# Interface mutants of a minibinder designed against MazG

The target was the nucleoside triphosphate pyrophosphohydrolase MazG from *Legionella*.

Target sequence: MNLFNKLVNLELDATQFGFRWENARQILAQIESECAEVNQTLDQEEASDLLQYEIGDLLHAVLSLCLFCGFDPELTLENSLNKFEQRFLAVKQLAKAKGLNHLNHFSFEQLMELWTEAKILSDNKERKS

Starting binder sequence: MSELERELEAARQFLQAVEELQDAQRRGDPAAIAVGKSDADVEQMIRVFRILISRYERRVAAQ

A model of the two together, with the target as the first chain:
Amino acid sequence: MNLFNKLVNLELDATQFGFRWENARQILAQIESECAEVNQTLDQEEASDLLQYEIGDLLHAVLSLCLFCGFDPELTLENSLNKFEQRFLAVKQLAKAKGLNHLNHFSFEQLMELWTEAKILSDNKERKS
Amino acid sequence: MSELERELEAARQFLQAVEELQDAQRRGDPAAIAVGKSDADVEQMIRVFRILISRYERRVAAQ
Repeated sequence: MNLFNKLVNLELDATQFGFRWENARQILAQIESECAEVNQTLDQEEASDLLQYEIGDLLHAVLSLCLFCGFDPELTLENSLNKFEQRFLAVKQLAKAKGLNHLNHFSFEQLMELWTEAKILSDNKERKS
Repeated sequence: MSELERELEAARQFLQAVEELQDAQRRGDPAAIAVGKSDADVEQMIRVFRILISRYERRVAAQ
């Protein structure tokens, strides 16, 4: 079974039963609460099963927001991944221009600077078509 | 004919019924209002049904 089909069907069932969000702000508040739970569990480091469940709850809350706003969560994720792919291809091109086959020695800050440059490059290519 | 096509048609018929409920509530039809779902709740049902139908349509097209 496709999990996105299960997600949409469960959301429909819940909405029809009256078990539903009243507005998107309620869902945003839940997402913030789940982020706080994940952050606290990360500080503990030994609660790996709990961390996975809390990340799952966070993921579900984000997908619920997507559905509430009227967007297909699968297409929304696909569009985000396609955008990441285009930008990552630009990252690879920038690395190749520097003579690099990988970025293993880059700090996170250096990676984010490169990502910013790649976004600009990728967005300019899309606009010329 | 296929089970997927039957599910699609059933979802379309249900969406039409929910849209008729919405229209009736917005006209002030007492029977429709007595159902007890708010306008926001009916809007949400319509949004989710439209997503469900769109997903079925893509799957049918891929058969």

All structures and effects on binding were predicted by computation rather than measured.

## The binder's third helix

The first mutant combined K37I, in a binder loop, with Q44Y and F49L in helix 3. The starting design could not be placed reliably on the target, so the original residues had no assignable contacts. Predicted binding was essentially unchanged. The mutant's placement was also uncertain, and the starting sequence remained the working design, the basis for further mutation and comparison.

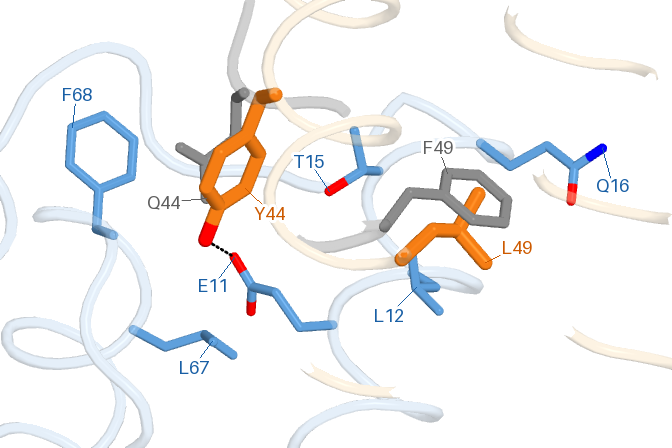
Q44Y and F49L near target L12, T15 and F68, with old side chains in gray, new ones in orange and target residues in blue. Each close-up shows one of several predicted models, with close polar atoms joined by dashes; the description keeps to bonds found in a majority of the models.

Q44L, F49L and I51H altered three helix 3 residues, again without known partners. Together they were expected to hurt binding. No dependable complex emerged to explain why, and the mutant was set aside.

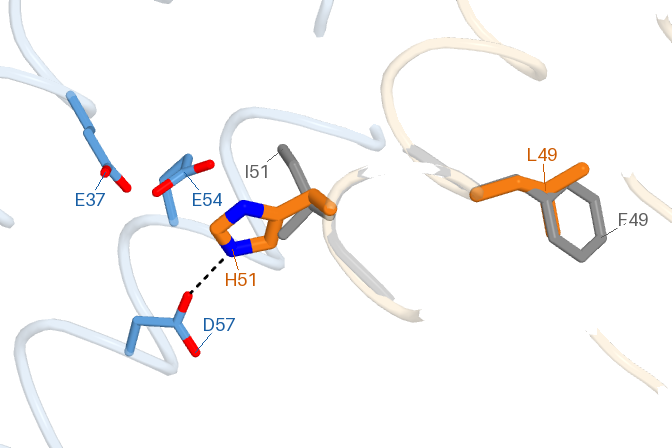
I51H and F49L with target E37, E54 and D57, the earlier binder superposed on the mutant's pose.

In the same unplaced helix, Q44E, R47K and F49R added two charged side chains and exchanged a third. Predicted binding was weaker. Replacing a hydrophobic ring with a charge may have contributed, but there were no trustworthy contacts to support that reading.

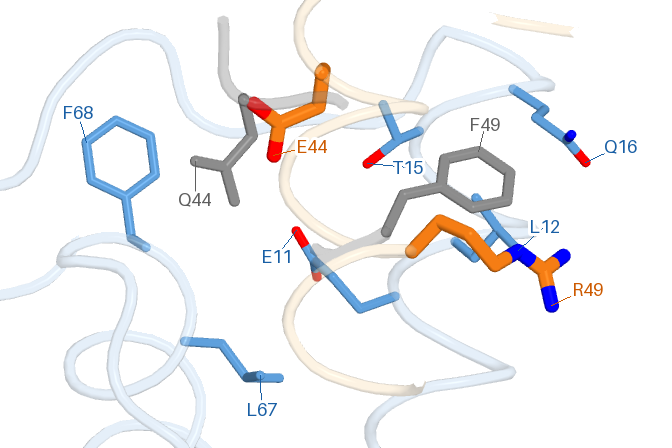
Q44E and F49R beside target E11, L12, T15 and F68.

R55K alone exchanged a helix 3 arginine, its contacts undefined, for lysine. The mutation was predicted to be harmful. Although the binding mode stayed unresolved, the charge was conserved, suggesting that arginine's reach or its several hydrogen-bond donors mattered.

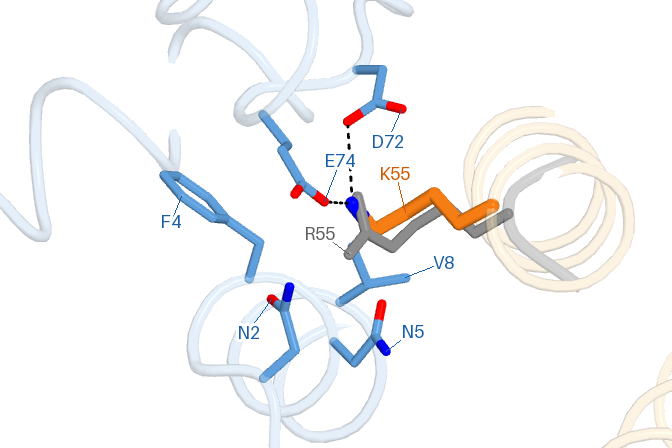
R55K with target N2, N5, D72 and E74.

V48L lengthened an aliphatic side chain in helix 3, and R59Q removed a charge near the helix's end; neither original residue had an established partner. The pair was predicted to be helpful, and the binder now took up a well-defined position. L48 lay against target E11, L12 and L67, while Q59 formed a hydrogen bond with target N5. Leucine may have filled space beyond valine's reach, and glutamine's amide suited an asparagine partner, but their contributions could not be separated. Both entered the working design.

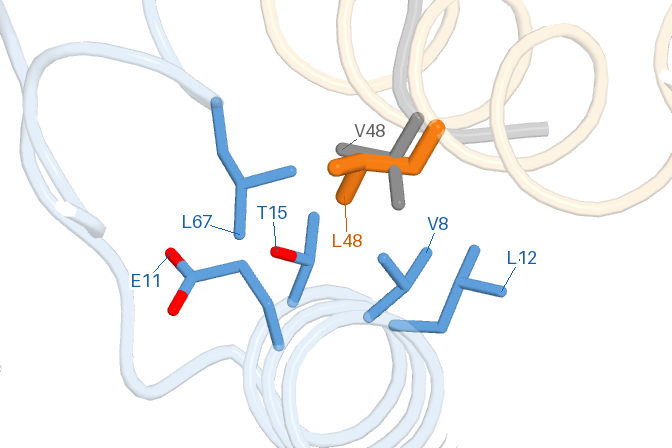
V48L among target V8, E11, L12, T15 and L67.

## Contacts along the target's N-terminal helix

Y56Q and Q59T replaced a tyrosine that rested on target N5 and hydrogen-bonded to target N9, and a glutamine that hydrogen-bonded to target N5. Predicted binding was weaker than for the working design. Neither new residue kept a stable contact, and binder L52 lost target N9, although binder L48 gained target T15. The shorter side chains probably could not reach the two asparagines.

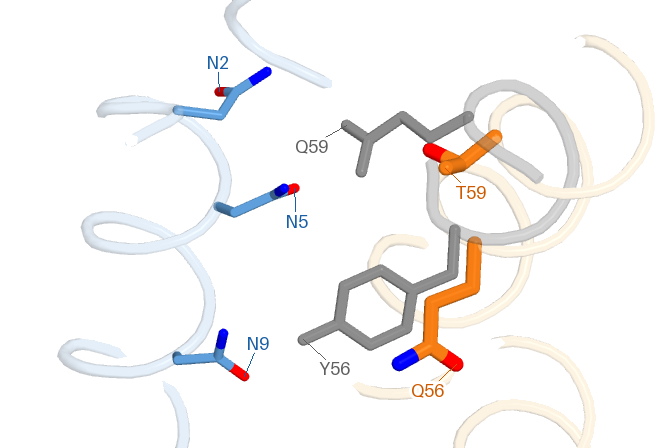
Y56Q and Q59T opposite target N2, N5 and N9.

The next mutant carried L48N, F49Y and R55A. L48 had contacted target E11, L12 and L67, and F49 had touched target L12. R55 had formed hydrogen bonds to target N2 and N5, packing contacts with target F4 and D72, and salt bridges to target D72 and E74. The combination was expected to hurt greatly, and the binder could no longer be positioned with confidence. Removing the arginine's network and putting a polar amide on a hydrophobic patch were both plausible causes.

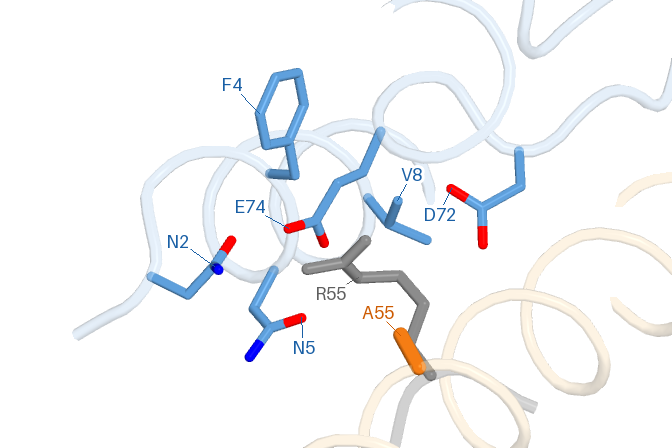
R55A with target N2, F4, N5, D72 and E74.

R55K and Y56E changed the same arginine together with the tyrosine that met target N5 and N9. They were predicted to be harmful, and again no reliable arrangement was found. This agreed with the earlier result for lysine alone, although loss of the tyrosine could have added to the cost.

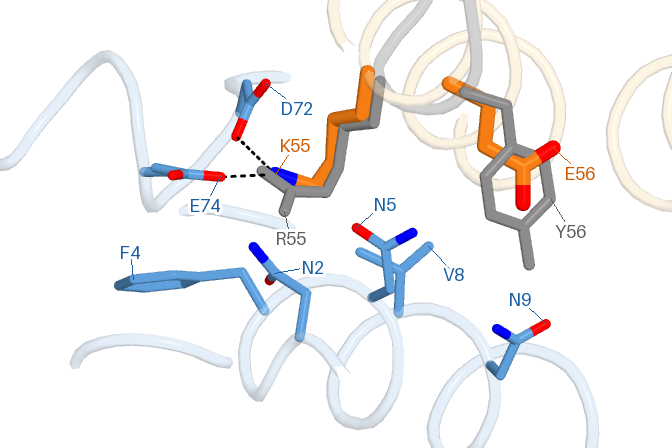
R55K and Y56E near target N5, N9, D72 and E74.

F49L was then made by itself, replacing the ring that lay on target L12. Predicted binding was stronger, and the mutation was retained. L49 still touched target L12, while binder F14 gained contacts with target L12 and Q16, and binder M45 with target L12. The smaller side chain apparently let its neighbors settle closer. No such benefit had been evident in the first two mutants, where F49L came with other mutations and the binder lacked a defined position.

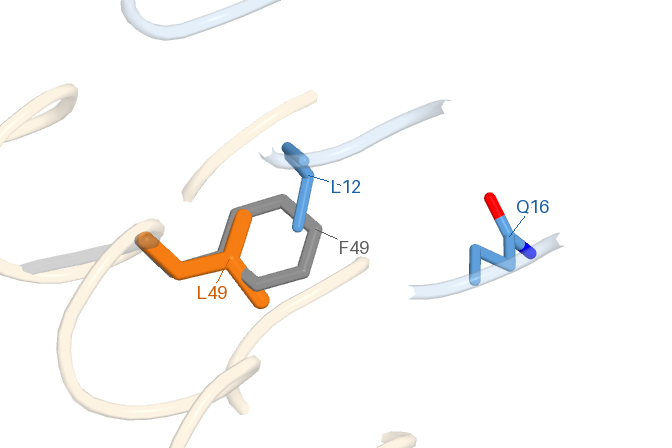
F49L beside target L12 and Q16.

## The edge near target R20

S38P, D41Q and M45E were introduced together. S38, in the binder loop, had no persistent partner; D41 lay against target R20 and formed a salt bridge with it; M45 covered target L12, T15 and Q16. The set was expected to help and became the working design. Q41 stayed against target R20 and hydrogen-bonded to the backbone of target T15, E45 retained target L12 and Q16, and P38 only grazed target R20. Elsewhere, binder I51 gained target L67, while binder K37 lost target Q16 and binder Y56 lost target N5. The new backbone hydrogen bond may have outweighed these losses and that of the salt bridge, but D41Q was not tested alone.

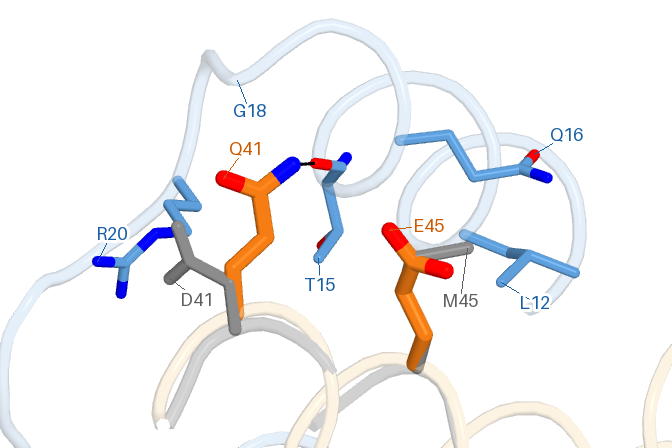
M45E and D41Q with target L12, T15, Q16 and R20.

P38S restored serine where proline had brushed target R20. The reversion was predicted to be harmless but brought no gain, so P38 stayed. S38 formed a hydrogen bond to target R20, perhaps worth little in a loop where water could compete. The proline was therefore unlikely to explain the preceding improvement.

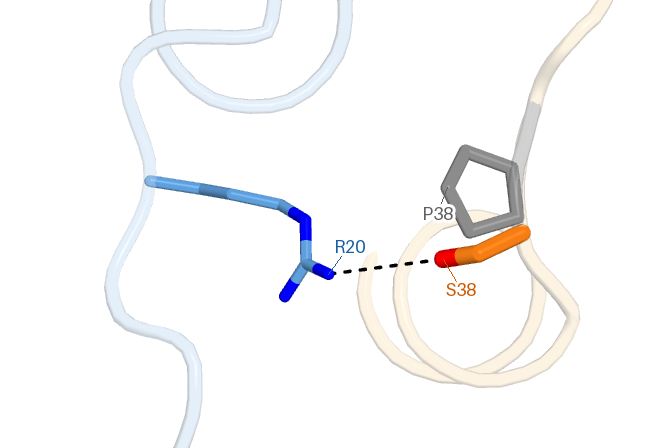
P38S next to target R20.

## The surface around target N5 and D72

S54A altered a helix 3 residue with no regular target contact, and Q59E altered the glutamine bonded to target N5. Predicted binding stayed about the same, and neither was adopted. A54 likewise found no partner, while E59 preserved the hydrogen bond, presumably because a carboxylate could also accept one from asparagine.

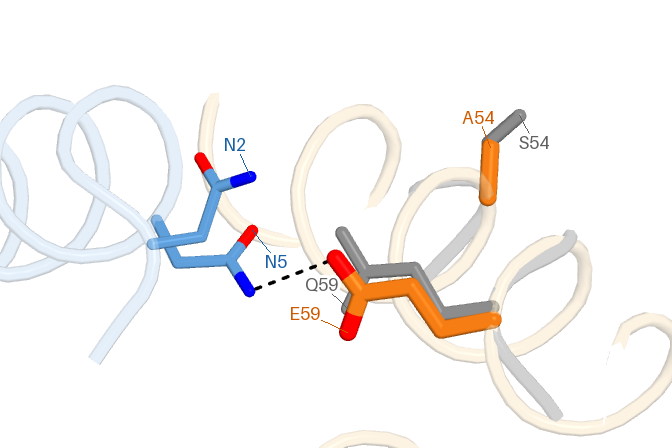
Q59E and S54A with target N2 and N5.

I51D was paired with R58K. I51 had nestled against target V8, L67, G70, F71 and D72, while R58 had formed a salt bridge with target D72 and leaned on target L75. Predicted binding was far weaker, and the complex lost its defined geometry. Aspartate would have put a negative charge in a largely nonpolar site beside target D72, a likely penalty, though the lysine's share was unknown.

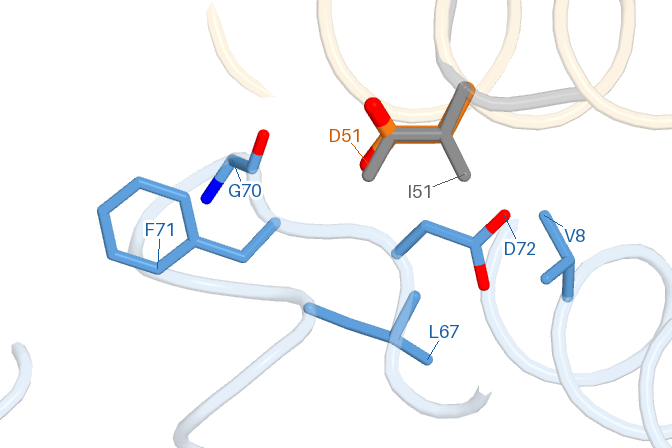
I51D superposed on the earlier design's pose, among target V8, L67, G70, F71 and D72.

R55Y placed an aromatic ring where arginine had linked target N2, F4, N5, D72 and E74. This single mutation was predicted to be very harmful. Y55 lay against target F4, N5 and E74 but made none of arginine's hydrogen bonds or salt bridges. Binder Y56 also lost its bond to target N9, while binder R58 gained a salt bridge to target E74. Packing seemed a poor substitute for the polar network.

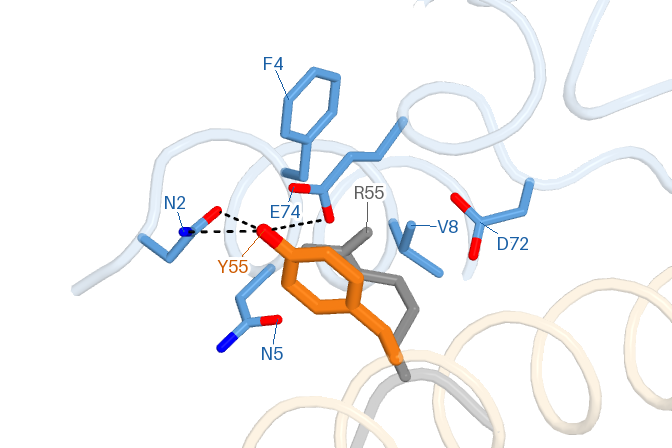
R55Y with target N2, F4, N5, D72 and E74.

## The central patch and its borders

Q41L and L52M changed the glutamine that met the target's T15 backbone and R20, and a leucine seated on target V8 and N9. The pair was expected to hurt severely. L41 made only marginal contact with target T15 and G18. M52 kept leucine's partners and added target L12, but binder Y56 lost its hydrogen bond to target N9. Leucine's side chain could not bond to the target backbone, and methionine may have disturbed the nearby tyrosine; either could have accounted for the result.

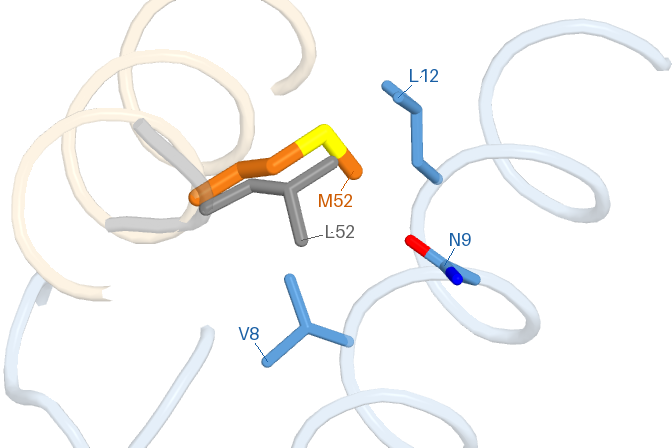
L52M against target V8, N9 and L12.

Q44V came with I51K. Q44 had hydrogen-bonded to target T15 and contacted target T15 and F68, while I51 had occupied the site lined by target V8, L67 and G70 to D72. Predicted binding was much weaker. V44 touched only target T15 and K51 only target D72, although binder Y56 regained target N5. Lysine seemed unable to replace isoleucine's nonpolar packing, even beside an acidic residue. Histidine, aspartate and lysine at binder position 51 had now all appeared in poorer mutants, though always with other mutations.

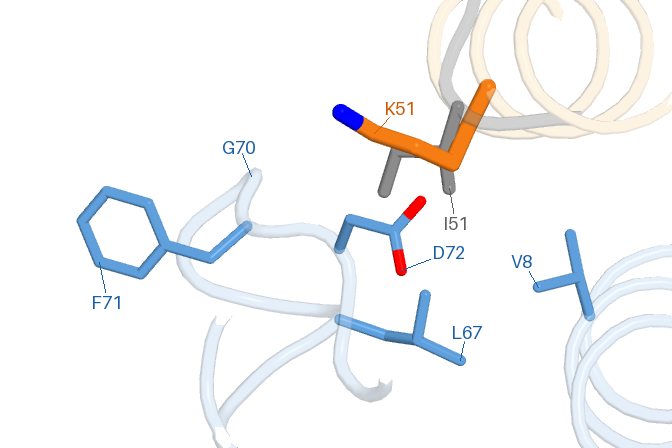
I51K with target V8, L67, G70, F71 and D72.

F14H changed a helix 1 residue that touched target Q16, and E45M returned methionine where glutamate had contacted target L12 and Q16. The two were predicted to be helpful and were carried forward. M45 spanned target L12, T15 and Q16, whereas H14 only skimmed target L12 and Q16. Binder L48 gained target T15, and binder I51 lost target L67. Uncharged, flexible methionine probably suited this partly nonpolar surface better than glutamate, but a contribution from H14 could not be excluded.

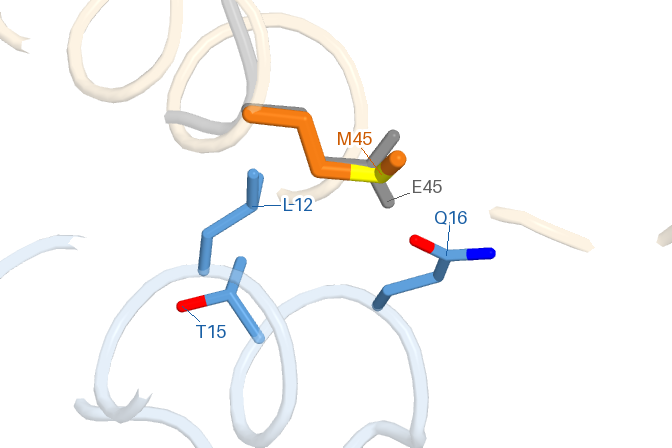
E45M over target L12, T15 and Q16.

R55H substituted histidine for the arginine that engaged target N2, F4, N5, D72 and E74. It was expected to hurt greatly and was not kept. H55 contacted target F4 and hydrogen-bonded to target N5 and E74, but both salt bridges and the bond to target N2 were gone. Renewed contacts of binder I51 with target L67 and binder Y56 with target N5 did not compensate. Histidine was probably too short and too rarely charged to do arginine's job.

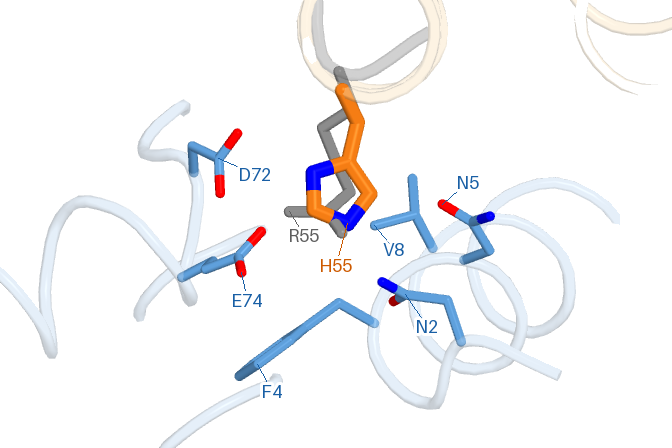
R55H among target N2, F4, N5, D72 and E74.

## The interface as a whole

The best design carried F14H, S38P, D41Q, V48L, F49L and R59Q. Its interface was modelled with confidence, and its predicted binding was far stronger than that of the start.

Final binder sequence: MSELERELEAARQHLQAVEELQDAQRRGDPAAIAVGKPDAQVEQMIRLLRILISRYERQVAAQ

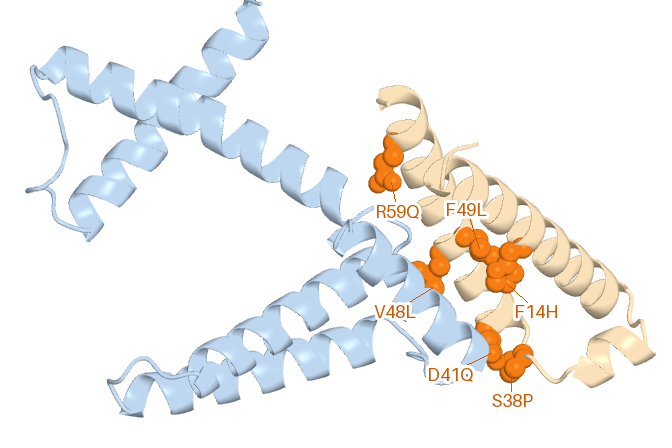
The final complex, with the target in pale blue, the binder in pale orange and side chains that differ from the start as orange spheres.

The predictions favored a binder helix with an aliphatic center and polar ends. In the center, binder M45, L48, L49, I51 and L52 covered the patch around target V8, L12, T15, L67 and F71. Leucine was preferred to phenylalanine at position 49, while the evidence for the other four came from combined mutations. Alongside them, binder Q44 lay against target T15 and F68, and binder R47 hydrogen-bonded to the backbone of target F68.

At one end of the helix, the favored design used Q41 to bond to the backbone of target T15 and Q16. At the other, the clearest requirement was arginine at binder position 55, joining target N2 and N5 to the acidic target pair D72 and E74. Binder R58 added a salt bridge to target D72, binder Y56 bonded to target N9, and either glutamine or glutamate at binder position 59 reached target N5. Binder positions 38 and 54 tolerated the changes tried.

The predictions argued most directly against replacing binder R55, even with lysine. With less certainty, they also disfavored polar or charged residues at binder positions 48 and 51, shorter side chains at 56 and 59, and aliphatic replacements for the glutamines at 41 and 44.